Client: A methionine sits in a loop just ahead of a helix in my target, ribosomal protein L7/L12 from Thermomonosporaceae.

The target sequence is MWKKKPSQGMPPGPHLVPATTHTAVLRLLHDRKVIHAIKRVREDTGLGLKEAKDYVEGVRDGRIQGPGPAAPAGMTLSDRVRAFKAAEDFESAIAAVRAETGMTRSEAMRFIDALE

My starting antibody Fv is VH: DVQLQESGPSLVKPSQTLSLTCSVTGDIRTVEGWSWIRKFPGNRLEYMGYVFNEIFTNYNPSLKSRISITRDTSKNQYYLDLNSVTTEDTATYYCANNHKDYWGQGTLVTVSA VL: DIVLTQSPATLSVTPGNSVSLSCRASQSVYSDLHWYQQKSHESPRLLIKFASTLQSGIPSRFSGSGSGTDFTLSINSVETEDFGMYFCQQTYSDLRTFGGGTKLEIK

This is the structural model for those sequences.
């Protein structure tokens, strides 16, 4: 990870919310700062207002439990993991696996390594 | 919305293989991993194993030589096979996706001569 | 194996009073500790994930706290539907283990 570029302020692909953004949304929603959470998603991902609002509402309502797509796109967990792997965002891949499956970190890492 | 139902024998003799089926209905696209969990007399719970598609399997080490969890995707069924059972395997068996709070009703299996 | 020791084994309470149920891990599980309820003749029901995250549909009188080795499930103003078994489960190690349970019963 030290060899990866520092965060350059550019979001990952337009349809994926990384783990750091997801955690920030959870914290902001705990503090009842819904508008701030929507703003944070837009800043971090470049998503439009509708997509960012849908994501934040999904997290609030329990429909979205981890990082991944902002809107339902028929993506499986494996599809989301492949997307995070391609973006070299392994912590978001781990977080997505753990949120969806209840795997331990070690199990999630082995699952991600085995996935093509 | 996912529903789980265990089926199989309620009585098994020692040294035989216990075979159970978990039938899954509903929107299974949102749930790709499955567990078997059992409850012994006296209310002790034991995690038996977890499978995710055909990619990943993790079994309880105390059962590792005896347990197999497999899947038939054409029937939306998951199977538990537990070899060489003893009376200590008497328990209520649940199929579950417990991190999403999906559980079958449980099926009591008695191992008795 | 990570052993989870729940105490007390049985807790008798008059409805309306508050209780705390303890779960102690034999080594740190960080926050990878979850709470389940199981009433008679029912399947387990998830109450709390990751030590303190209350699940959708669970009454707000339930709360969880702790990290590392010492965890607590609290029920404020126990109601009659709350009686039953309570289990903690850790998912820090690959071998997931459950605690032995606490039976919550009417006094």
């Amino acid at each position: 990870m030290w060899k990866k570029k520092p965060s350059q302020g550019m979001p990952p692909g337009p349809h994926l919310v990384p783990a750091t953004t997801h955690t920030a949304v959870l914290r902001l929603l705990h503090d009842r700062k819904v508008i701030h959470a929507i703003k944070r998603v837009r800043e971090d991902t470049g998503l439009g207002l509708k997509e960012a609002k849908d994501y934040v509402e999904g997290v609030r309502d329990g429909r979205i439990q981890g990082p991944g797509p902002a809107a339902p796109a028929g993506m499986t967990l494996s599809d989301r993991v492949r997307a995070f792997k391609a973006a070299e965002d392994f912590e978001s891949a781990i977080a997505a696996v753990r949120a969806e499956t209840g795997m331990t970190r070690s199990e999630a890492m082995r699952f991600i390594d085995a996935l093509e | 919305d996912v529903q789980l139902q265990e089926s199989g024998p309620s009585l098994v003799k020692p040294s035989q293989t216990l075979s159970l089926t978990c039938s899954v209905t509903g929107d299974i696209r949102t749930v790709e991993g499955w567990s078997w969990i059992r409850k012994f007399p006296g209310n002790r719970l034991e995690y038996m194993g977890y499978v995710f598609n055909e990619i990943f399997t993790n079994y309880n080490p105390s059962l590792k030589s005896r347990i197999s969890i497999t899947r038939d995707t054409s029937k939306n069924q998951y199977y538990l096979d537990l070899n060489s059972v003893t009376t200590e395997d008497t328990a209520t068996y649940y199929c579950a996706n417990n991190h999403k709070d999906y559980w079958g009703q449980g099926t009591l299996v008695t191992v008795s001569a | 194996d990570i052993v989870l020791t729940q105490s007390p084994a049985t807790l008798s309470v008059t409805p309306g009073n508050s209780v705390s149920l303890s779960c102690r891990a034999s080594q740190s599980v960080y926050s990878d500790l979850h709470w389940y309820q199981q009433k008679s003749h029912e399947s387990p029901r998830l109450l709390i994930k990751f030590a303190s995250t209350l699940q959708s549909g669970i009454p707000s009188r339930f709360s969880g706290s702790g990290s590392g080795t010492d965890f607590t499930l609290s029920i404020n103003s126990v109601e009659t539907e709350d009686f039953g078994m309570y289990f903690c489960q850790q998912t820090y190690s690959d071998l997931r283990t459950f605690g032995g349970g606490t039976k919550l019963e009417i006094k």

How should I read the comparisons?

Consultant: Every structure and outcome here is computed, and none has been checked by experiment. HC and LC mark the binder's heavy and light chains, each numbered sequentially, and unprefixed residues are the target's. That methionine is M103. Each candidate is compared with the template, the best design so far.

Client: What happens with LC D32Y and LC F50L? The aspartate forms a salt bridge with R98, which the phenylalanine grazes.

Consultant: Predicted affinity decreases sharply, and no reliable binding pose emerges. Losing the charge partner of R98 is a plausible cause, though the two changes cannot be separated.

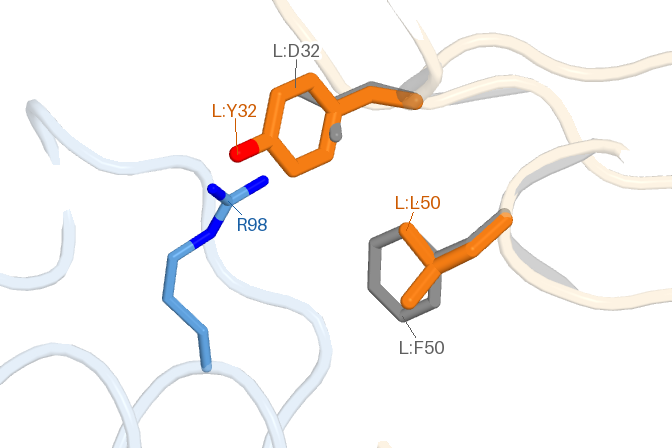
LC D32Y and LC F50L are shown near R98, with old side chains gray, new ones orange and target residues blue. Here and below, any dashes link polar atoms that lie close in one sampled model; the text counts only contacts that most of the models share.

Client: And HC E32I with HC K100L? The glutamate brushes T76 and L77, while the lysine lies against E100 in a salt bridge.

Consultant: That is a predicted loss, again without a trustworthy pose. Two charged side chains become hydrophobic, which may suit the acidic E100 poorly.

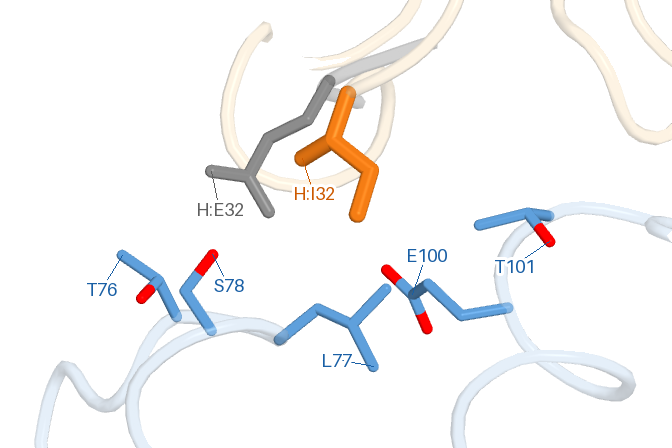
HC E32I is shown near T76, L77 and E100.

Client: Suppose that glutamate changes by HC E32T, alongside HC I55R, where the isoleucine rests on F111.

Consultant: Computed binding goes up, so this becomes the template. HC T32 hydrogen-bonds to the E100 backbone, while HC R55 finds no lasting partner. HC K100 trades E100 for a hydrogen bond to Q65, and LC F50 settles against R98. A small neutral residue may fit beside E100 better than another acid.

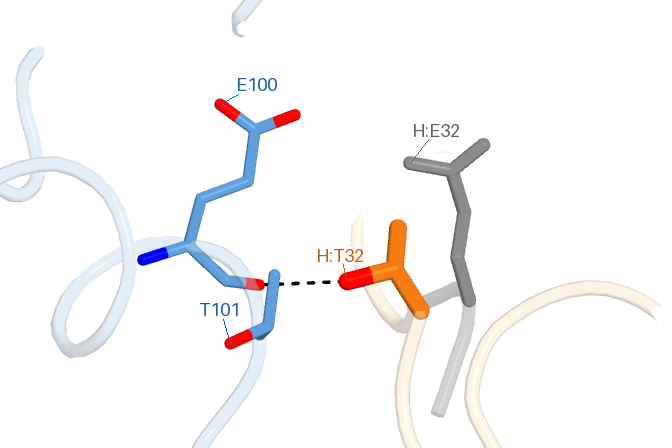
HC E32T is shown with E100 and T101.

Client: What about HC G33D and LC L54I? The glycine just reaches T101, and the leucine leans on H30.

Consultant: The predicted effect is strongly negative, and the pose is uncertain. Aspartate could crowd T101 and bring negative charge near E100, or isoleucine could fit H30 poorly.

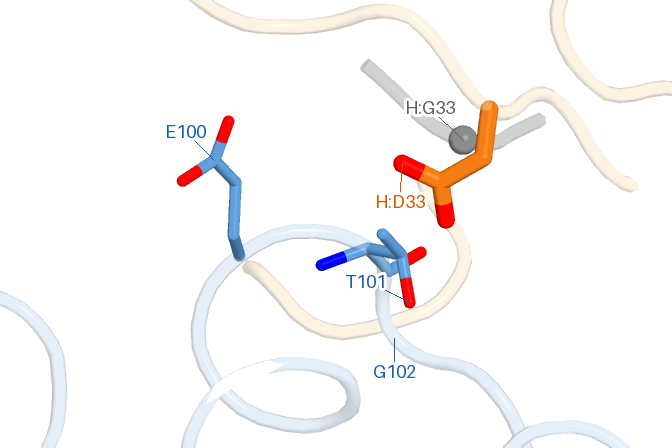
HC G33D is shown with E100, T101 and G102.

Client: HC Y50 hydrogen-bonds to the T101 backbone and contacts M103, while HC F56 covers M103, E107, R110 and F111. How do HC Y50F and HC F56M fare?

Consultant: Predicted affinity is lower. The pose shifts, HC F50 only skims M103, and HC M56 keeps the old contacts except R110. The hydrogen bonds from HC T32 and HC K100 also disappear. The tyrosine hydroxyl and the ring at HC 56 may help hold the binder in register.

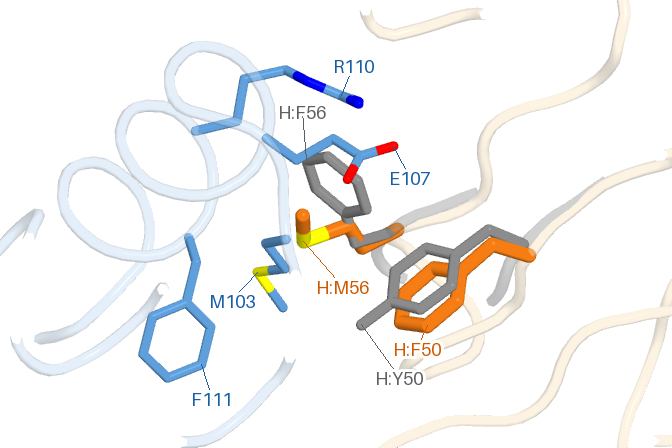
HC Y50F and HC F56M are shown with M103, E107, R110 and F111.

Client: Take the same tyrosine through HC Y50R, and add LC S93A, at a serine whose backbone hydrogen-bonds to T104.

Consultant: A large predicted loss follows, with no dependable pose. Alanine retains that backbone, so I suspect the arginine, a charged replacement for a ring lying against M103.

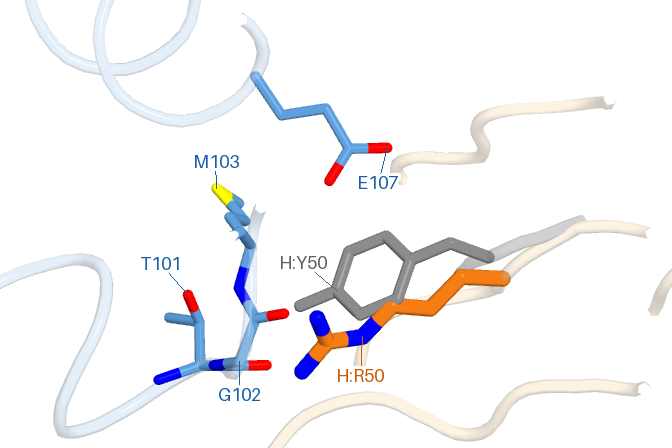
HC Y50R is shown with T101, M103 and E107.

Client: How about HC F52Y and HC H99S? The phenylalanine sits against T101, M103 and F111, and the histidine against A99 and G102.

Consultant: Predicted affinity increases, and both changes enter the template. HC Y52 keeps all those neighbors, while HC S99 hydrogen-bonds to the E100 backbone and contacts T101. The smaller serine may fit this loop more closely, although tyrosine could also contribute.

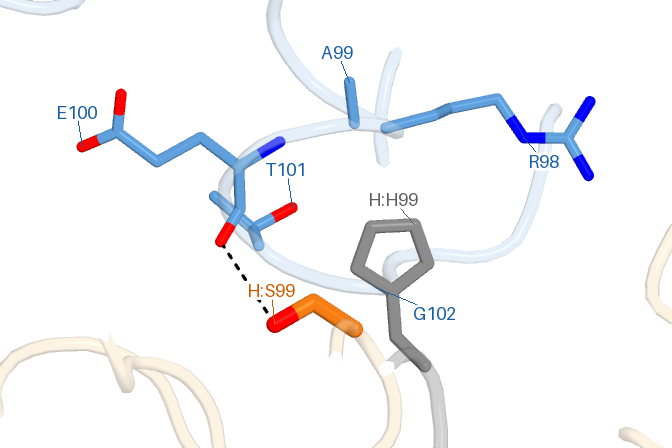
HC H99S is shown with A99, E100, T101 and G102.

Client: What of HC T32L with HC K100L? At present the threonine hydrogen-bonds to the E100 backbone, and the lysine to Q65.

Consultant: Computed binding goes down steeply, and the binder cannot be placed with confidence. Leucine side chains can make neither bond, which probably matters on this polar surface.

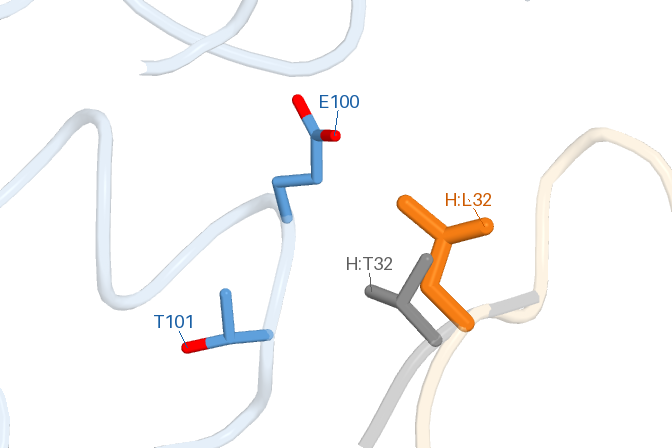
HC T32L is shown with E100 and T101.

Client: Consider HC T30R, HC N98G, HC D101L and LC T53Q together. HC T30 grazes Q65, HC N98 rests on G102, and the other two have no stable contact.

Consultant: This is a predicted gain, and all four carry forward. HC L101 lies against Q65 and LC Q53 against L26, while HC R30 and HC G98 touch the target only lightly. LC S56 gains a hydrogen bond to the R60 backbone, though HC S99 loses its bond to E100. Giving idle positions something to touch may explain the result.

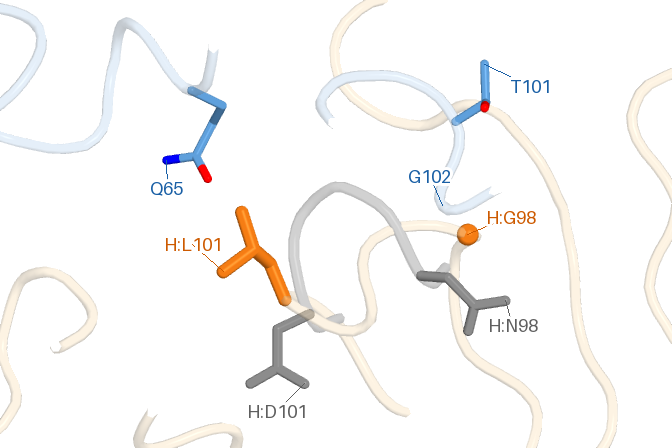
HC N98G and HC D101L are shown with Q65, T101 and G102.

Client: And HC T32K with LC F50Q? The threonine now nestles against E100 as well as bonding to its backbone, and the phenylalanine lies on R98.

Consultant: The predicted effect is negative. HC K32 still touches E100, but forms neither that hydrogen bond nor a salt bridge. LC Q50 scarcely reaches R98, whose flat charged group probably prefers an aromatic neighbor.

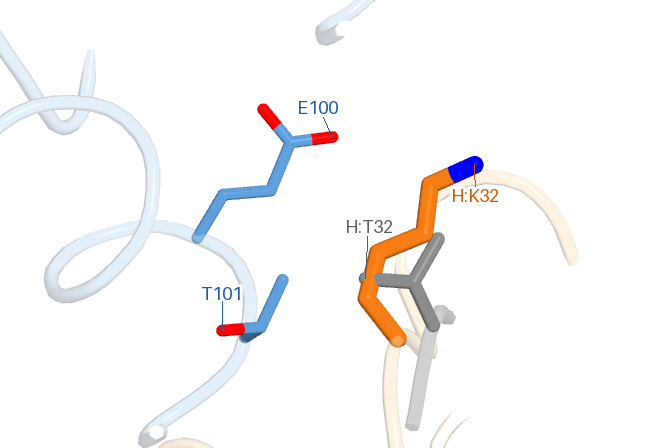
HC T32K is shown with E100 and T101.

Client: LC T91 hydrogen-bonds to R98. LC D94 hydrogen-bonds to T104 and forms a salt bridge with R110, but sits close to the like-charged E107. What do LC T91I and LC D94L do?

Consultant: Predicted affinity is much lower. The pose moves, LC I91 holds R98 only through its own backbone, and LC L94 retains just its contact with E107. HC N58 also loses its hydrogen bond to E107. The lost polar bonds seem to outweigh any relief from repulsion.

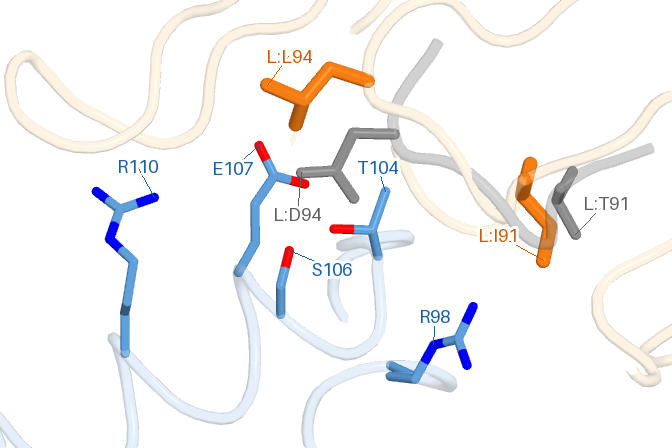
LC T91I and LC D94L are shown with R98, T104, E107 and R110.

Client: What about HC Y52I and LC R96S? The tyrosine spans T101, M103 and F111, while the arginine hydrogen-bonds to the G102 backbone and pairs with E107.

Consultant: They bring a heavy predicted loss. HC I52 no longer reaches F111, and LC S96 makes no persistent contact. HC Y50 picks up a hydrogen bond to E107, apparently a poor substitute for the salt bridge.

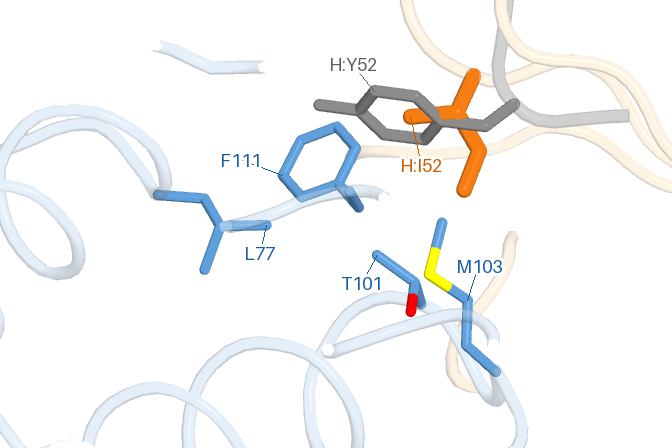
HC Y52I is shown with T101, M103 and F111.

Client: Suppose we combine HC T32I, HC Y52F, HC S99F and LC Q53S. The first two sites keep their contacts at E100 and around M103, the serine brushes A99, T101 and G102, and the glutamine touches L26.

Consultant: Predicted affinity decreases markedly. HC I32 touches E100 without a hydrogen bond, and LC S53 nearly loses L26. HC F52 preserves the tyrosine's contacts, and HC F99 presses against A99 and G102. The missing bond or the added bulk at HC 99 could be responsible.

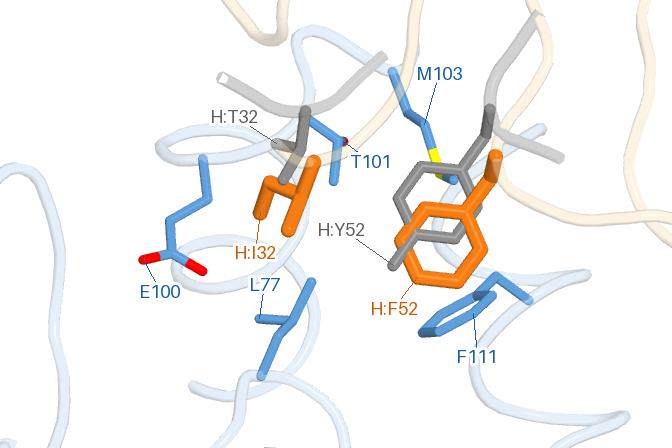
HC Y52F and HC T32I are shown with E100, T101, M103 and F111.

Client: How do HC L101V, LC T91S, LC S93G and LC D94G compare? In order, the present residues contact Q65, bond to R98, graze T104, and bond to T104 and R110.

Consultant: Computed binding goes down a long way. LC S91 keeps R98 and adds T104 and R105, and the LC G93 backbone bonds to T104. However, HC V101 loses Q65 and LC G94 gives up the salt bridge. The new contacts seem unable to cover those losses, and two glycines may loosen the loop.

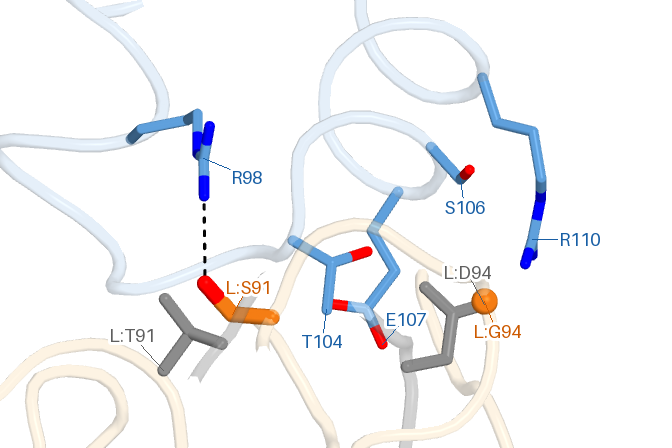
LC T91S and LC D94G are shown with R98, T104, E107 and R110.

Client: And HC G33A with HC T57K? The glycine lightly touches T101, and the threonine has no regular partner.

Consultant: Predicted affinity is higher, making this the template. HC A33 fits against T101, while HC K57 stays unengaged. HC T32 now bonds to the E100 side chain instead of its backbone, HC F56 reaches A114, and HC Y50 loses its T101 bond but contacts E107. A methyl group may fill a small gap at HC 33, where the candidate with aspartate fares poorly.

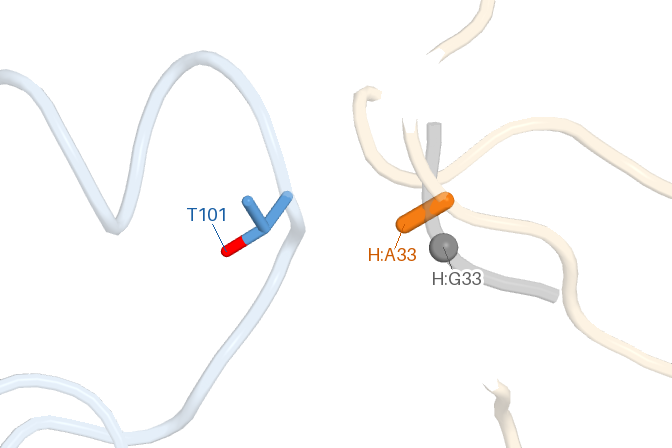
HC G33A is shown with T101.

Client: What about HC L101S and LC R96T? The leucine now just skims G62 and Q65, and the arginine still holds G102 and E107.

Consultant: The predicted effect is strongly negative. HC S101 remains faintly in touch with Q65, but LC T96 loses both partners. As with serine there, a short side chain probably cannot do the arginine's job, though neither change appears alone.

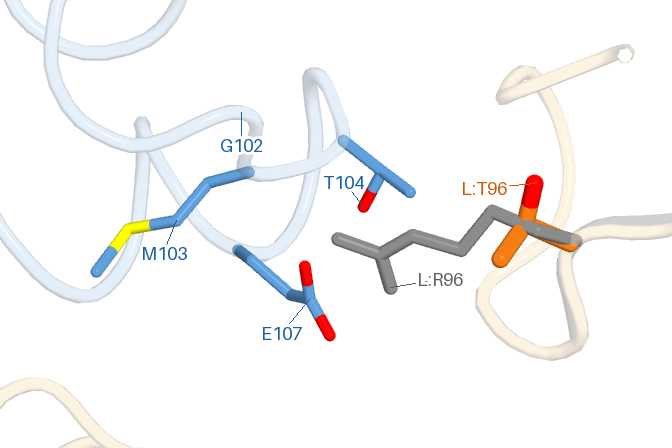
LC R96T is shown with G102 and E107.

Client: Which design comes out best overall?

Consultant: The template that takes in HC G33A and HC T57K, whose predicted affinity is far higher than at the start, with a confidently modelled interface.

Its sequence is VH: DVQLQESGPSLVKPSQTLSLTCSVTGDIRRVTAWSWIRKFPGNRLEYMGYVYNERFKNYNPSLKSRISITRDTSKNQYYLDLNSVTTEDTATYYCANGSKLYWGQGTLVTVSA VL: DIVLTQSPATLSVTPGNSVSLSCRASQSVYSDLHWYQQKSHESPRLLIKFASQLQSGIPSRFSGSGSGTDFTLSINSVETEDFGMYFCQQTYSDLRTFGGGTKLEIK

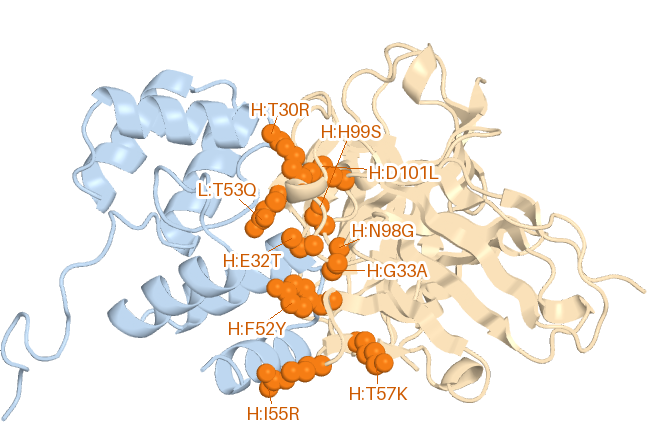
The final complex is shown with the target pale blue, the binder pale orange and side chains that differ from the start as orange spheres.

Client: So what does this target want from a binder?

Consultant: The predictions favor aromatic rings at HC 50, 52 and 56 over M103 and, for the latter two, F111. Around them they favor matched charges: LC D32 for R98, LC D94 for R110 and LC R96 for E107. R98 also takes a ring at LC 50 and a hydroxyl at LC 91.

Along the stretch from E100 to G102, small residues are preferred: threonine at HC 32, alanine at HC 33 and serine at HC 99. LC Q53 and LC L54 extend the interface to L26 and H30.

The predictions argue against bulkier or charged residues at HC 32 and 33, against removing the rings, and against replacing salt-bridge partners with short or hydrophobic side chains. Since the changes always come in groups, each single preference remains an inference.